The target is a cell division protein from Alcaligenaceae, possibly a single domain of it.

Target sequence: MVATDCLAPEHIHPALWRASQLSRAPGRYAPTGIPALSDQLPGGGWPRGNVVEFMVQQPGIGELQLLREALAAPDKRPIILARPPHMPQAAAWAGWGTDPSRIVWLRPERNADALWAAEQAVRSGCFACVILWQDAVRSATVRRLQLAAQAADALFILVRPMVAAEQASAAPLRLALAPAPGGVSVRVLKRRGATLDAPIFVPLYQMRRRAVDHHASLDRRAPDARNPRRPVSTLAN

Starting nanobody (VHH), numbered sequentially along the chain: QLQLVESGGGLVQAGGSMRLSCAASRNVDALEVGWHRQAPGKQRELVAKILIFLTGKADSVKGRFTISRDNTKNTVYLQMNSLKVEDTAVYYCAAFGEYDGASYWGQGTQVTVSS

A model of the two together, with the target as the first chain:
């Protein structure tokens, strides 16, 4: 007989890991940190134990930044990113209030393997959040993922291309994300209960801007010289 | 398509330690990789498995065997400590990917524990 255990990621102290496993039921909803968005979500937040679909015009539009408050919640369990388009640097995670040591990056060669691994991770209850990027997912597969999510308390985000919005889905919450000046425009396509047809603007650069853009607030010396970002000082080096 | 090659087996005295390696021909981070063993006259049995950081072990090896991975080398390890004569078997590495329905198996490596 083989039992499944949750191993701590190699960079988390085992005692902290054990504590995180004992206290991993922090509530039915994760905070958005965005009042206009929370007002349009049932329960006022991201529903744990359910698939949440983000339909995006392009991967990397700001979906991680949109989730930053949920990822910074006191749940210390690891976060899986399965086939993300890009990985933010450690400083970006820290600026969002998320310990970068919690991030588990999965980049299998096949989309089907990422889908399988994400489903198993959600079912395990060992992860605070699983975010999965997929180009194509059959409707029956989304239903299976929803059943897996209901068996646990993790936040499960399925990021799909915008064309997927035309496809029927078992996911109880579906959002469309489009680019907008200074951020993203978010539209709730499906939720439990009545939906609003108005988009919500979410400013992203204000949440995670690098300090590199400080030249507008300082003396306008020759445009050359400012080291293009040197923020070595930000890292205390 | 996916090839698995075991290494590290051999002869060891009871109470000793040994580490088995399973080298995969491609990334297996999202596949379930397991070590199985077959002792003479017995059925093949799962010993330990790993998917991402999720592991499972047979009760008979709990506390003595540890499964781990090195993603930079596409390699899964089985660290075997406090070996007993009943651990003598051919050890096989296997990987399972549900969506392609295939099981991938290595050729096996002999582990012999002498008293």
């Amino acid at each position: 007989m083989v039992a499944t255990d949750c191993l701590a990621p190699e960079h988390i102290h085992p005692a902290l890991w054990r504590a995180s496993q004992l206290s991993r039921a922090p509530g039915r909803y994760a905070p958005t940190g965005i009042p206009a968005l929370s007002d349009q979500l049932p329960g006022g937040g991201w529903p744990r134990g359910n698939v949440v679909e983000f339909m995006v015009q392009q991967p990397g539009i700001g979906e991680l930044q949109l989730l930053r408050e949920a990822l910074a919640a006191p749940d210390k369990r690891p976060i899986i990113l399965a086939r993300p388009p890009h990985m933010p640097q450690a400083a970006a995670w820290a600026g969002w209030g998320t310990d970068p040591s919690r991030i588990v990056w999965l980049r299998p060669e096949r989309n089907a393997d990422a889908l399988w691994a994400a489903e198993q991770a959600v079912r395990s209850g060992c992860f605070a959040c699983v975010i999965l990027w997929q180009d194509a997912v059959r409707s029956a597969t989304v239903r299976r993922l929803q059943l897996a999510a209901q068996a646990a308390d993790a936040l499960f985000i399925l990021v799909r291309p915008m064309v997927a919005a035309e496809q029927a889905s078992a996911a109880p919450l579906r959002l469309a994300l489009a680019p907008a000046p200074g951020g993203v425009s978010v539209r709730v396509l499906k939720r439990r209960g009545a939906t609003l047809d108005a988009p919500i603007f979410v400013p992203l650069y204000q949440m995670r801007r690098r300090a590199v853009d400080h030249h507008a607030s300082l003396d306008r010396r020759a445009p050359d010289a400012r080291n293009p970002r040197r923020p070595v000082s930000t890292l205390a080096n | 398509q996916l090839q698995l090659v075991e290494s590290g087996g051999g002869l060891v005295q009871a109470g000793g330690s040994m580490r088995l390696s399973c080298a995969a021909s491609r990334n297996v981070d999202a596949l379930e990789v397991g070590w199985h063993r077959q002792a003479p006259g017995k059925q093949r049995e799962l010993v330990a498995k790993i998917l991402i950081f999720l592991t499972g072990k047979a009760d008979s090896v709990k506390g003595r065997f540890t499964i781990s991975r090195d993603n930079t080398k596409n390699t899964v390890y089985l660290q075997m400590n406090s070996l007993k004569v009943e651990d003598t078997a051919v050890y096989y590495c296997a990987a399972f990917g549900e969506y392609d329905g295939a099981s991938y198996w290595g050729q096996g490596t002999q582990v012999t524990v002498s008293s």

Every structure here is modelled and every binding outcome is a prediction, with nothing measured.

The first design changes L to F at position 51, in the binder's CDR2. The predicted verdict is improved binding. L51 rests only on the target's Q120, whereas F51 spreads over its helical residues W116, A117, Q120 and A121. The pose moves and neighbouring binder residues lose some packing, but the broad ring probably covers this helix better. This design becomes the baseline.

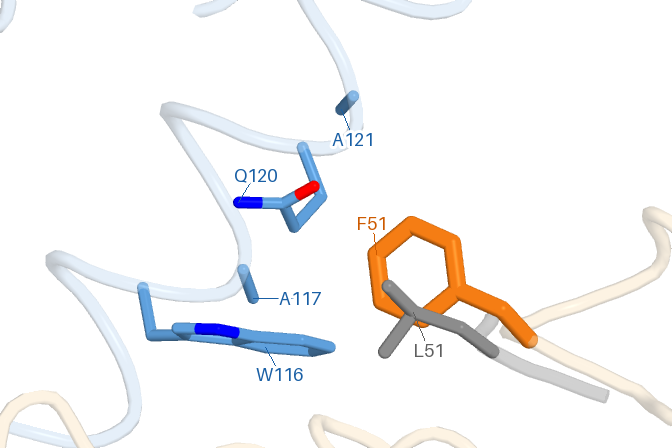
L to F at position 51, with the old side chain gray, the new one orange, and target residues W116, A117, Q120 and A121 blue. Only one of the repeated predictions is pictured each time, with dashes for its possible hydrogen bonds; a bond that most other predictions lack is treated as absent in the text.

The next design combines E to I at position 32 in CDR1 with E to G at position 98 in CDR3. Predicted binding improves. I32 lies against the target's W116, as E32 does. In the baseline, E98 forms a salt bridge with the target's R110 but also sits near its negatively charged D113. G98 only grazes D113 and W116, and the binder's F51 leaves W116 as the pose adjusts. Shedding negative charge may help, though neither change can be credited alone. Both carry forward.

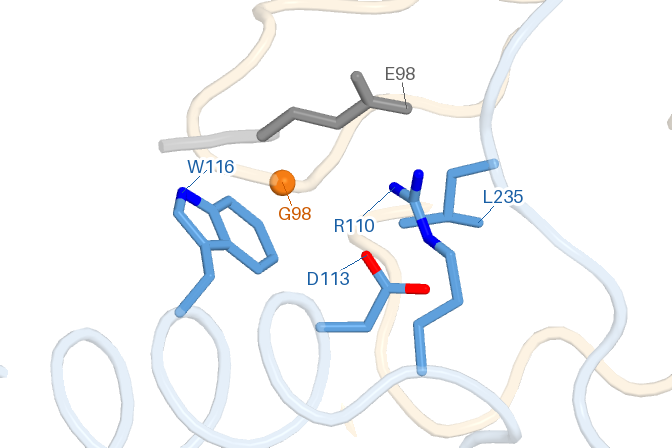
E to G at position 98, with target residues R110, D113 and W116.

With F to E at position 53 in CDR2, binding is predicted to be about the same as for the baseline. F53 touches the target's P78 and F127, while E53 leans on its strand residue V104. The binder resettles, bringing its K49 onto the target's I12 and its I52 onto I80. These gains may offset the lost ring contacts. The baseline keeps F53.

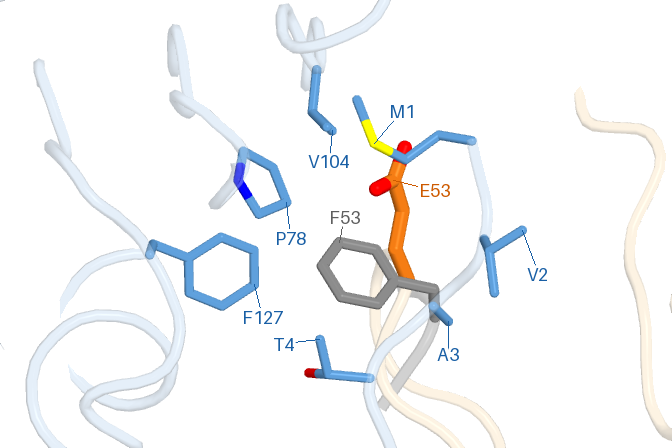
F to E at position 53, with target residues P78, V104 and F127.

The binder with L to V at position 54, also in CDR2, should bind about as avidly as the baseline, according to the model. V54 retains the target's loop residues C126 and F127 and adds C6. In the altered pose, the binder's I52 gains packing while its F53 slips off F127. Either aliphatic side chain seems adequate for this nonpolar patch, and L54 stays.

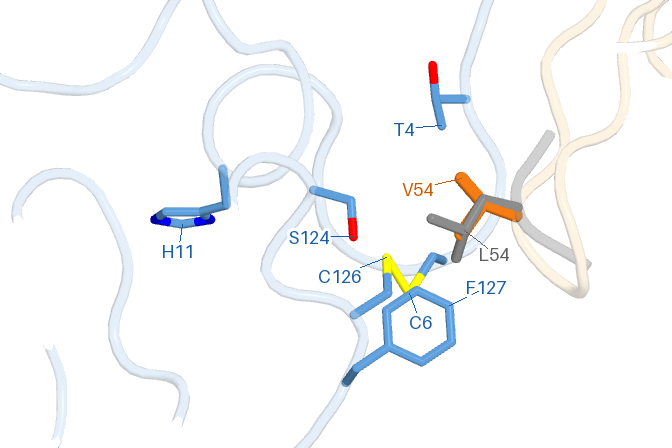
L to V at position 54, with target residues C6, C126 and F127.

Another design pairs I to N at position 32 in CDR1 with T to W at position 55 in CDR2. The computed verdict is reduced binding. N32 still meets the target's W116. T55 hydrogen bonds to the backbone of the target's T4, whereas W55 makes a backbone-to-backbone bond with D5 and lies against D5 and L7. The binder repositions and gains further contacts near the target's N terminus, so the contacts do not explain the decline. Neither change is kept.

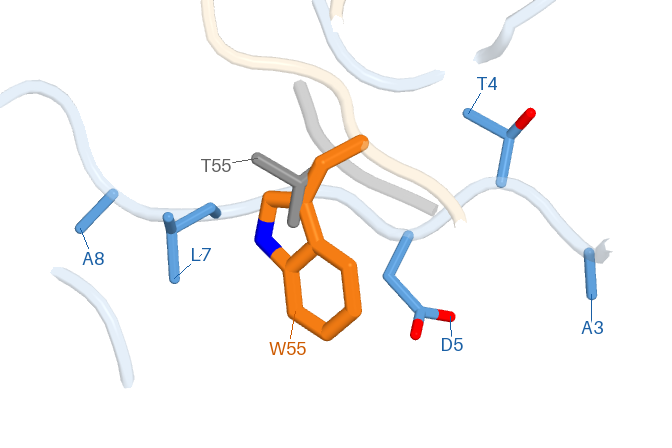
T to W at position 55, with target residues T4, D5 and L7.

After F to V at position 53 in CDR2, predicted binding of the target improves. V53 gives up the target's P78 but holds on to F127, and the pose moves so that the binder's I52 reaches the target's I80. A compact nonpolar residue may let this loop seat better. Glutamate also allows the I80 contact, but it brings a charge and misses F127, which could be why it offers no gain. V53 joins the baseline.

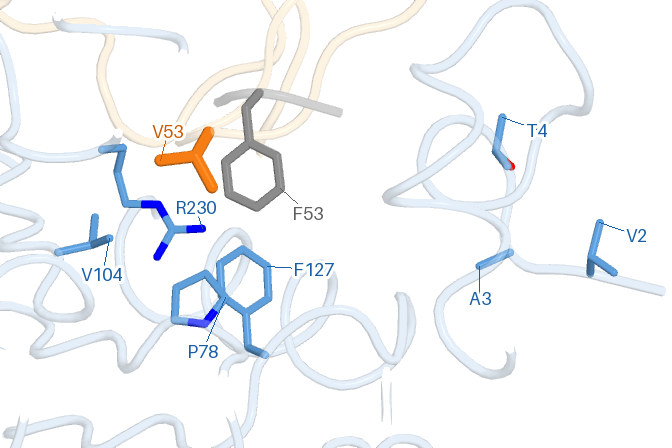
F to V at position 53, with target residues P78, V104 and F127.

With F to I at position 51 in CDR2, modelled binding is far weaker than for the baseline. F51 sits on the target's A117 and Q120, while I51, in a displaced pose, touches W116 and Q120. Like the original leucine, isoleucine misses A117. Hydrophobicity alone appears insufficient, and a flat ring may be needed to fill the space over this small helical residue. F51 is retained.

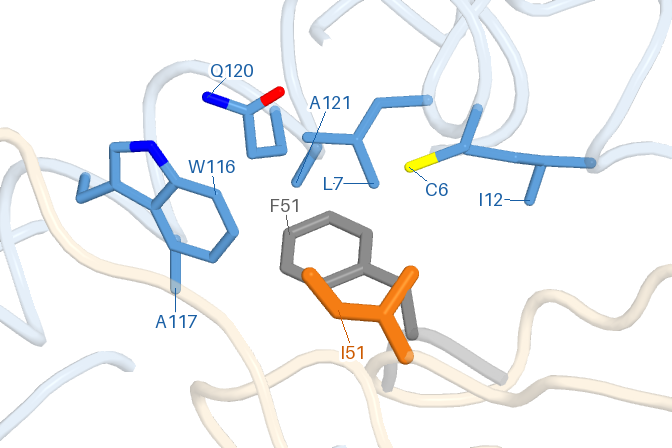
F to I at position 51, with target residues W116, A117, Q120 and A121.

The binder with I to N at position 32, this time alone, is expected to bind about as avidly as the baseline. I32 packs against the target's W116, whereas N32 merely brushes W116 and W17, and the binder's L54 picks up the target's C6. Close packing from this CDR1 position seems dispensable. That points to W55 as the likelier liability in the earlier pair, although the baseline has since changed. I32 stays.

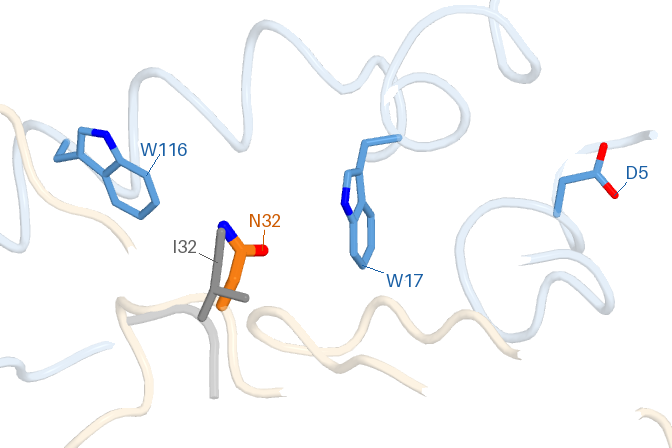
I to N at position 32, with target residues W17 and W116.

The predicted verdict on F to H at position 51 in CDR2 is sharply reduced binding. H51 keeps the target's Q120 but trades A117 for W116, as isoleucine does. Histidine is flat and aromatic, yet smaller and more polar than phenylalanine, which suggests that the site wants size and nonpolar character together. Of the residues tried here, only phenylalanine reaches A117, and it remains in the baseline.

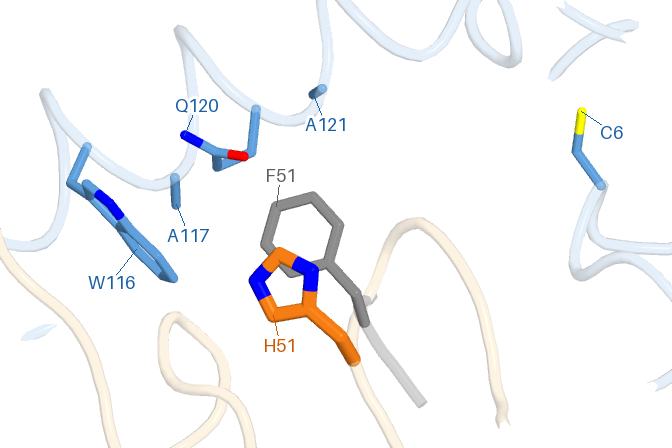
F to H at position 51, with target residues W116, A117 and Q120.

The next design changes G to M at position 98 and Y to F at position 99, both in CDR3. Predicted binding deteriorates greatly. In the baseline, G98 only skims the target's W116, while Y99 nestles against its L115, W116 and R144 and hydrogen bonds to E119. The variant cannot be placed reliably on the target, so its contacts are unknown. Methionine may crowd or stiffen the loop, and phenylalanine lacks the hydrogen-bonding hydroxyl, but the two effects cannot be separated. Both changes are dropped.

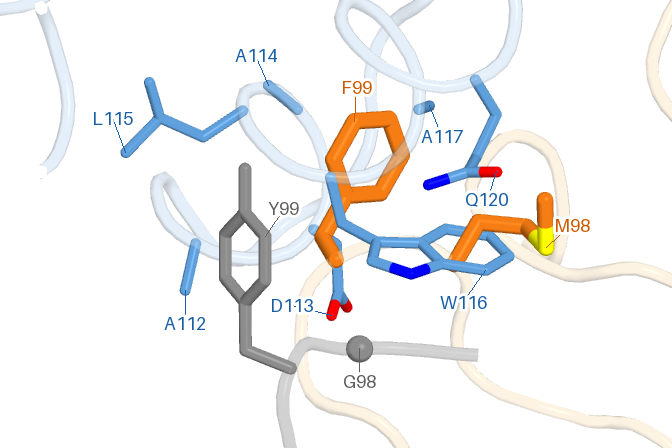
G to M at position 98 and Y to F at position 99, laid onto the earlier design's pose, with target residues D113, L115 and W116.

With T to V at position 55 in CDR2, computed binding is about level with the baseline. By this stage T55 has no consistent contact with the target, and V55 finds none either, although the binder's F51 gains the target's W17. Replacing a hydroxyl with a methyl group of similar size probably matters little at an unengaged position. T55 is kept.

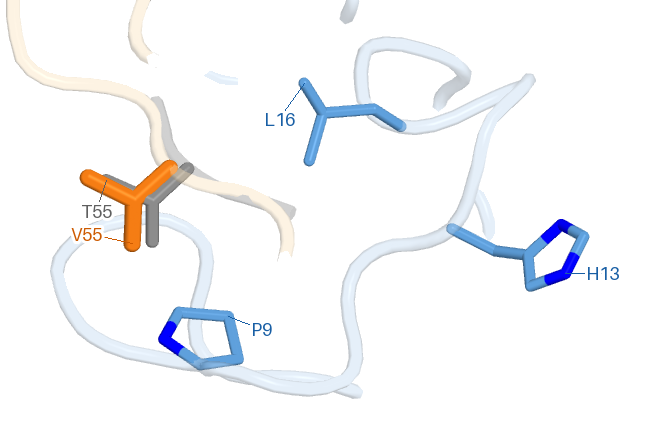
T to V at position 55, with target residues P9, H13 and L16.

The binder with A to Y at position 30 in CDR1 is predicted to bind roughly as avidly as the baseline. Despite its bulk, Y30 touches the same target residues as alanine, P108 and D113. The pose moves, and the binder's Y99 leaves the target's L115, W116 and E119 to rest on A112 and form a backbone hydrogen bond with D113. The binder's D100 also gains a salt bridge with the target's R110. This looks like an even exchange, and A30 stays.

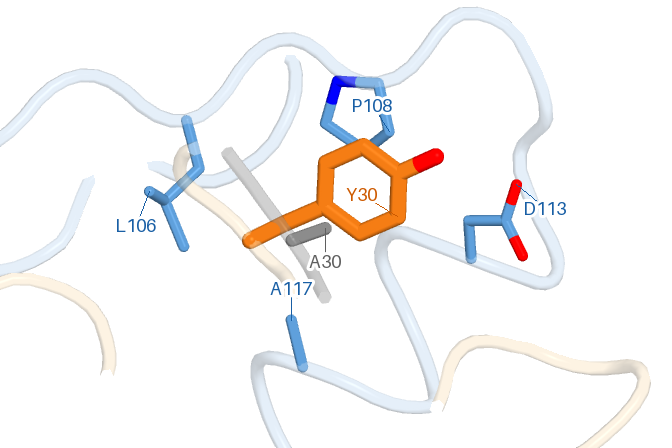
A to Y at position 30, with target residues P108 and D113.

The modelled verdict on Y to T at position 99 in CDR3 is reduced binding. The binder reorients, and T99 touches only the target's A112, losing tyrosine's packing against L115, W116 and R144 and its hydrogen bond to E119. Threonine has a hydroxyl too, but is presumably too short to span these helical residues. The baseline keeps Y99.

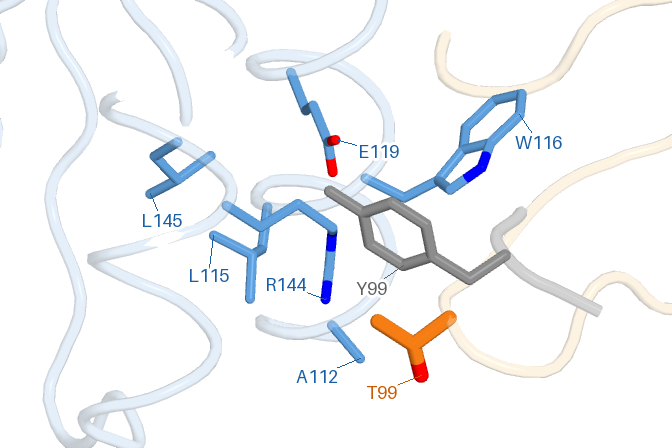
Y to T at position 99, with target residues A112, L115, W116, E119 and R144.

After F to L at position 96 in CDR3, predicted binding remains comparable to the baseline. F96 presses against the target's W116, which L96 scarcely reaches. As the pose adjusts, the binder's I52 gains the target's V104, perhaps making up for the lost aromatic contact. The change is not carried forward.

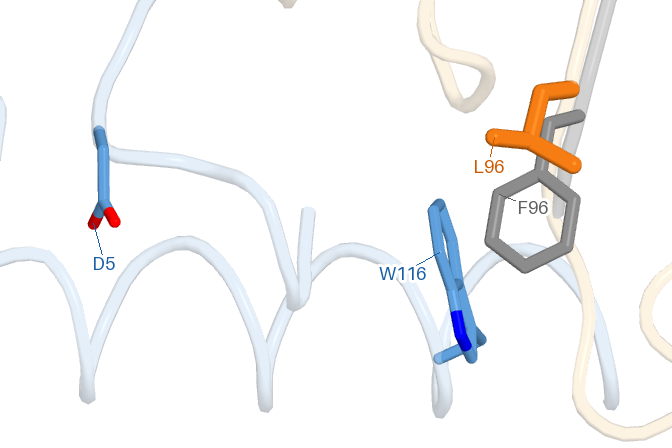
F to L at position 96, with target residues D5 and W116.

The best design overall carries E to I at position 32, L to F at position 51, F to V at position 53 and E to G at position 98. It is predicted to bind far better than the starting nanobody, and its interface is modelled with confidence.

Final sequence: QLQLVESGGGLVQAGGSMRLSCAASRNVDALIVGWHRQAPGKQRELVAKIFIVLTGKADSVKGRFTISRDNTKNTVYLQMNSLKVEDTAVYYCAAFGGYDGASYWGQGTQVTVSS

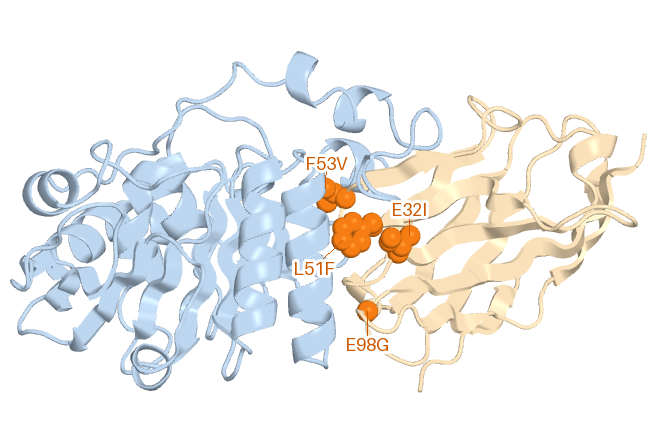
The whole final complex, with the target pale blue, the binder pale orange, and side chains that differ from the start as orange spheres.

For this target, the predictions favor a largely nonpolar interface built around two aromatic binder residues. Position 51 wants phenylalanine over the target's A117 and Q120. Position 99 does best with tyrosine, which reaches the target's L115, W116 and R144 and hydrogen bonds to E119. In CDR2, the aliphatic I52, V53 and L54 cover the target patch formed by I80, L106, C126 and F127, with valine preferred at 53 and either leucine or valine accepted at 54. The binder's I32 and F96 both rest on the target's W116, but each tolerates the single substitution tried, as does A30. Isoleucine at 32 and glycine at 98 are favored as a pair over two glutamates.

The predictions argue against aliphatic residues or histidine at 51, a short side chain such as threonine at 99, methionine at 98 combined with phenylalanine at 99, and probably tryptophan at 55, where a small residue is enough.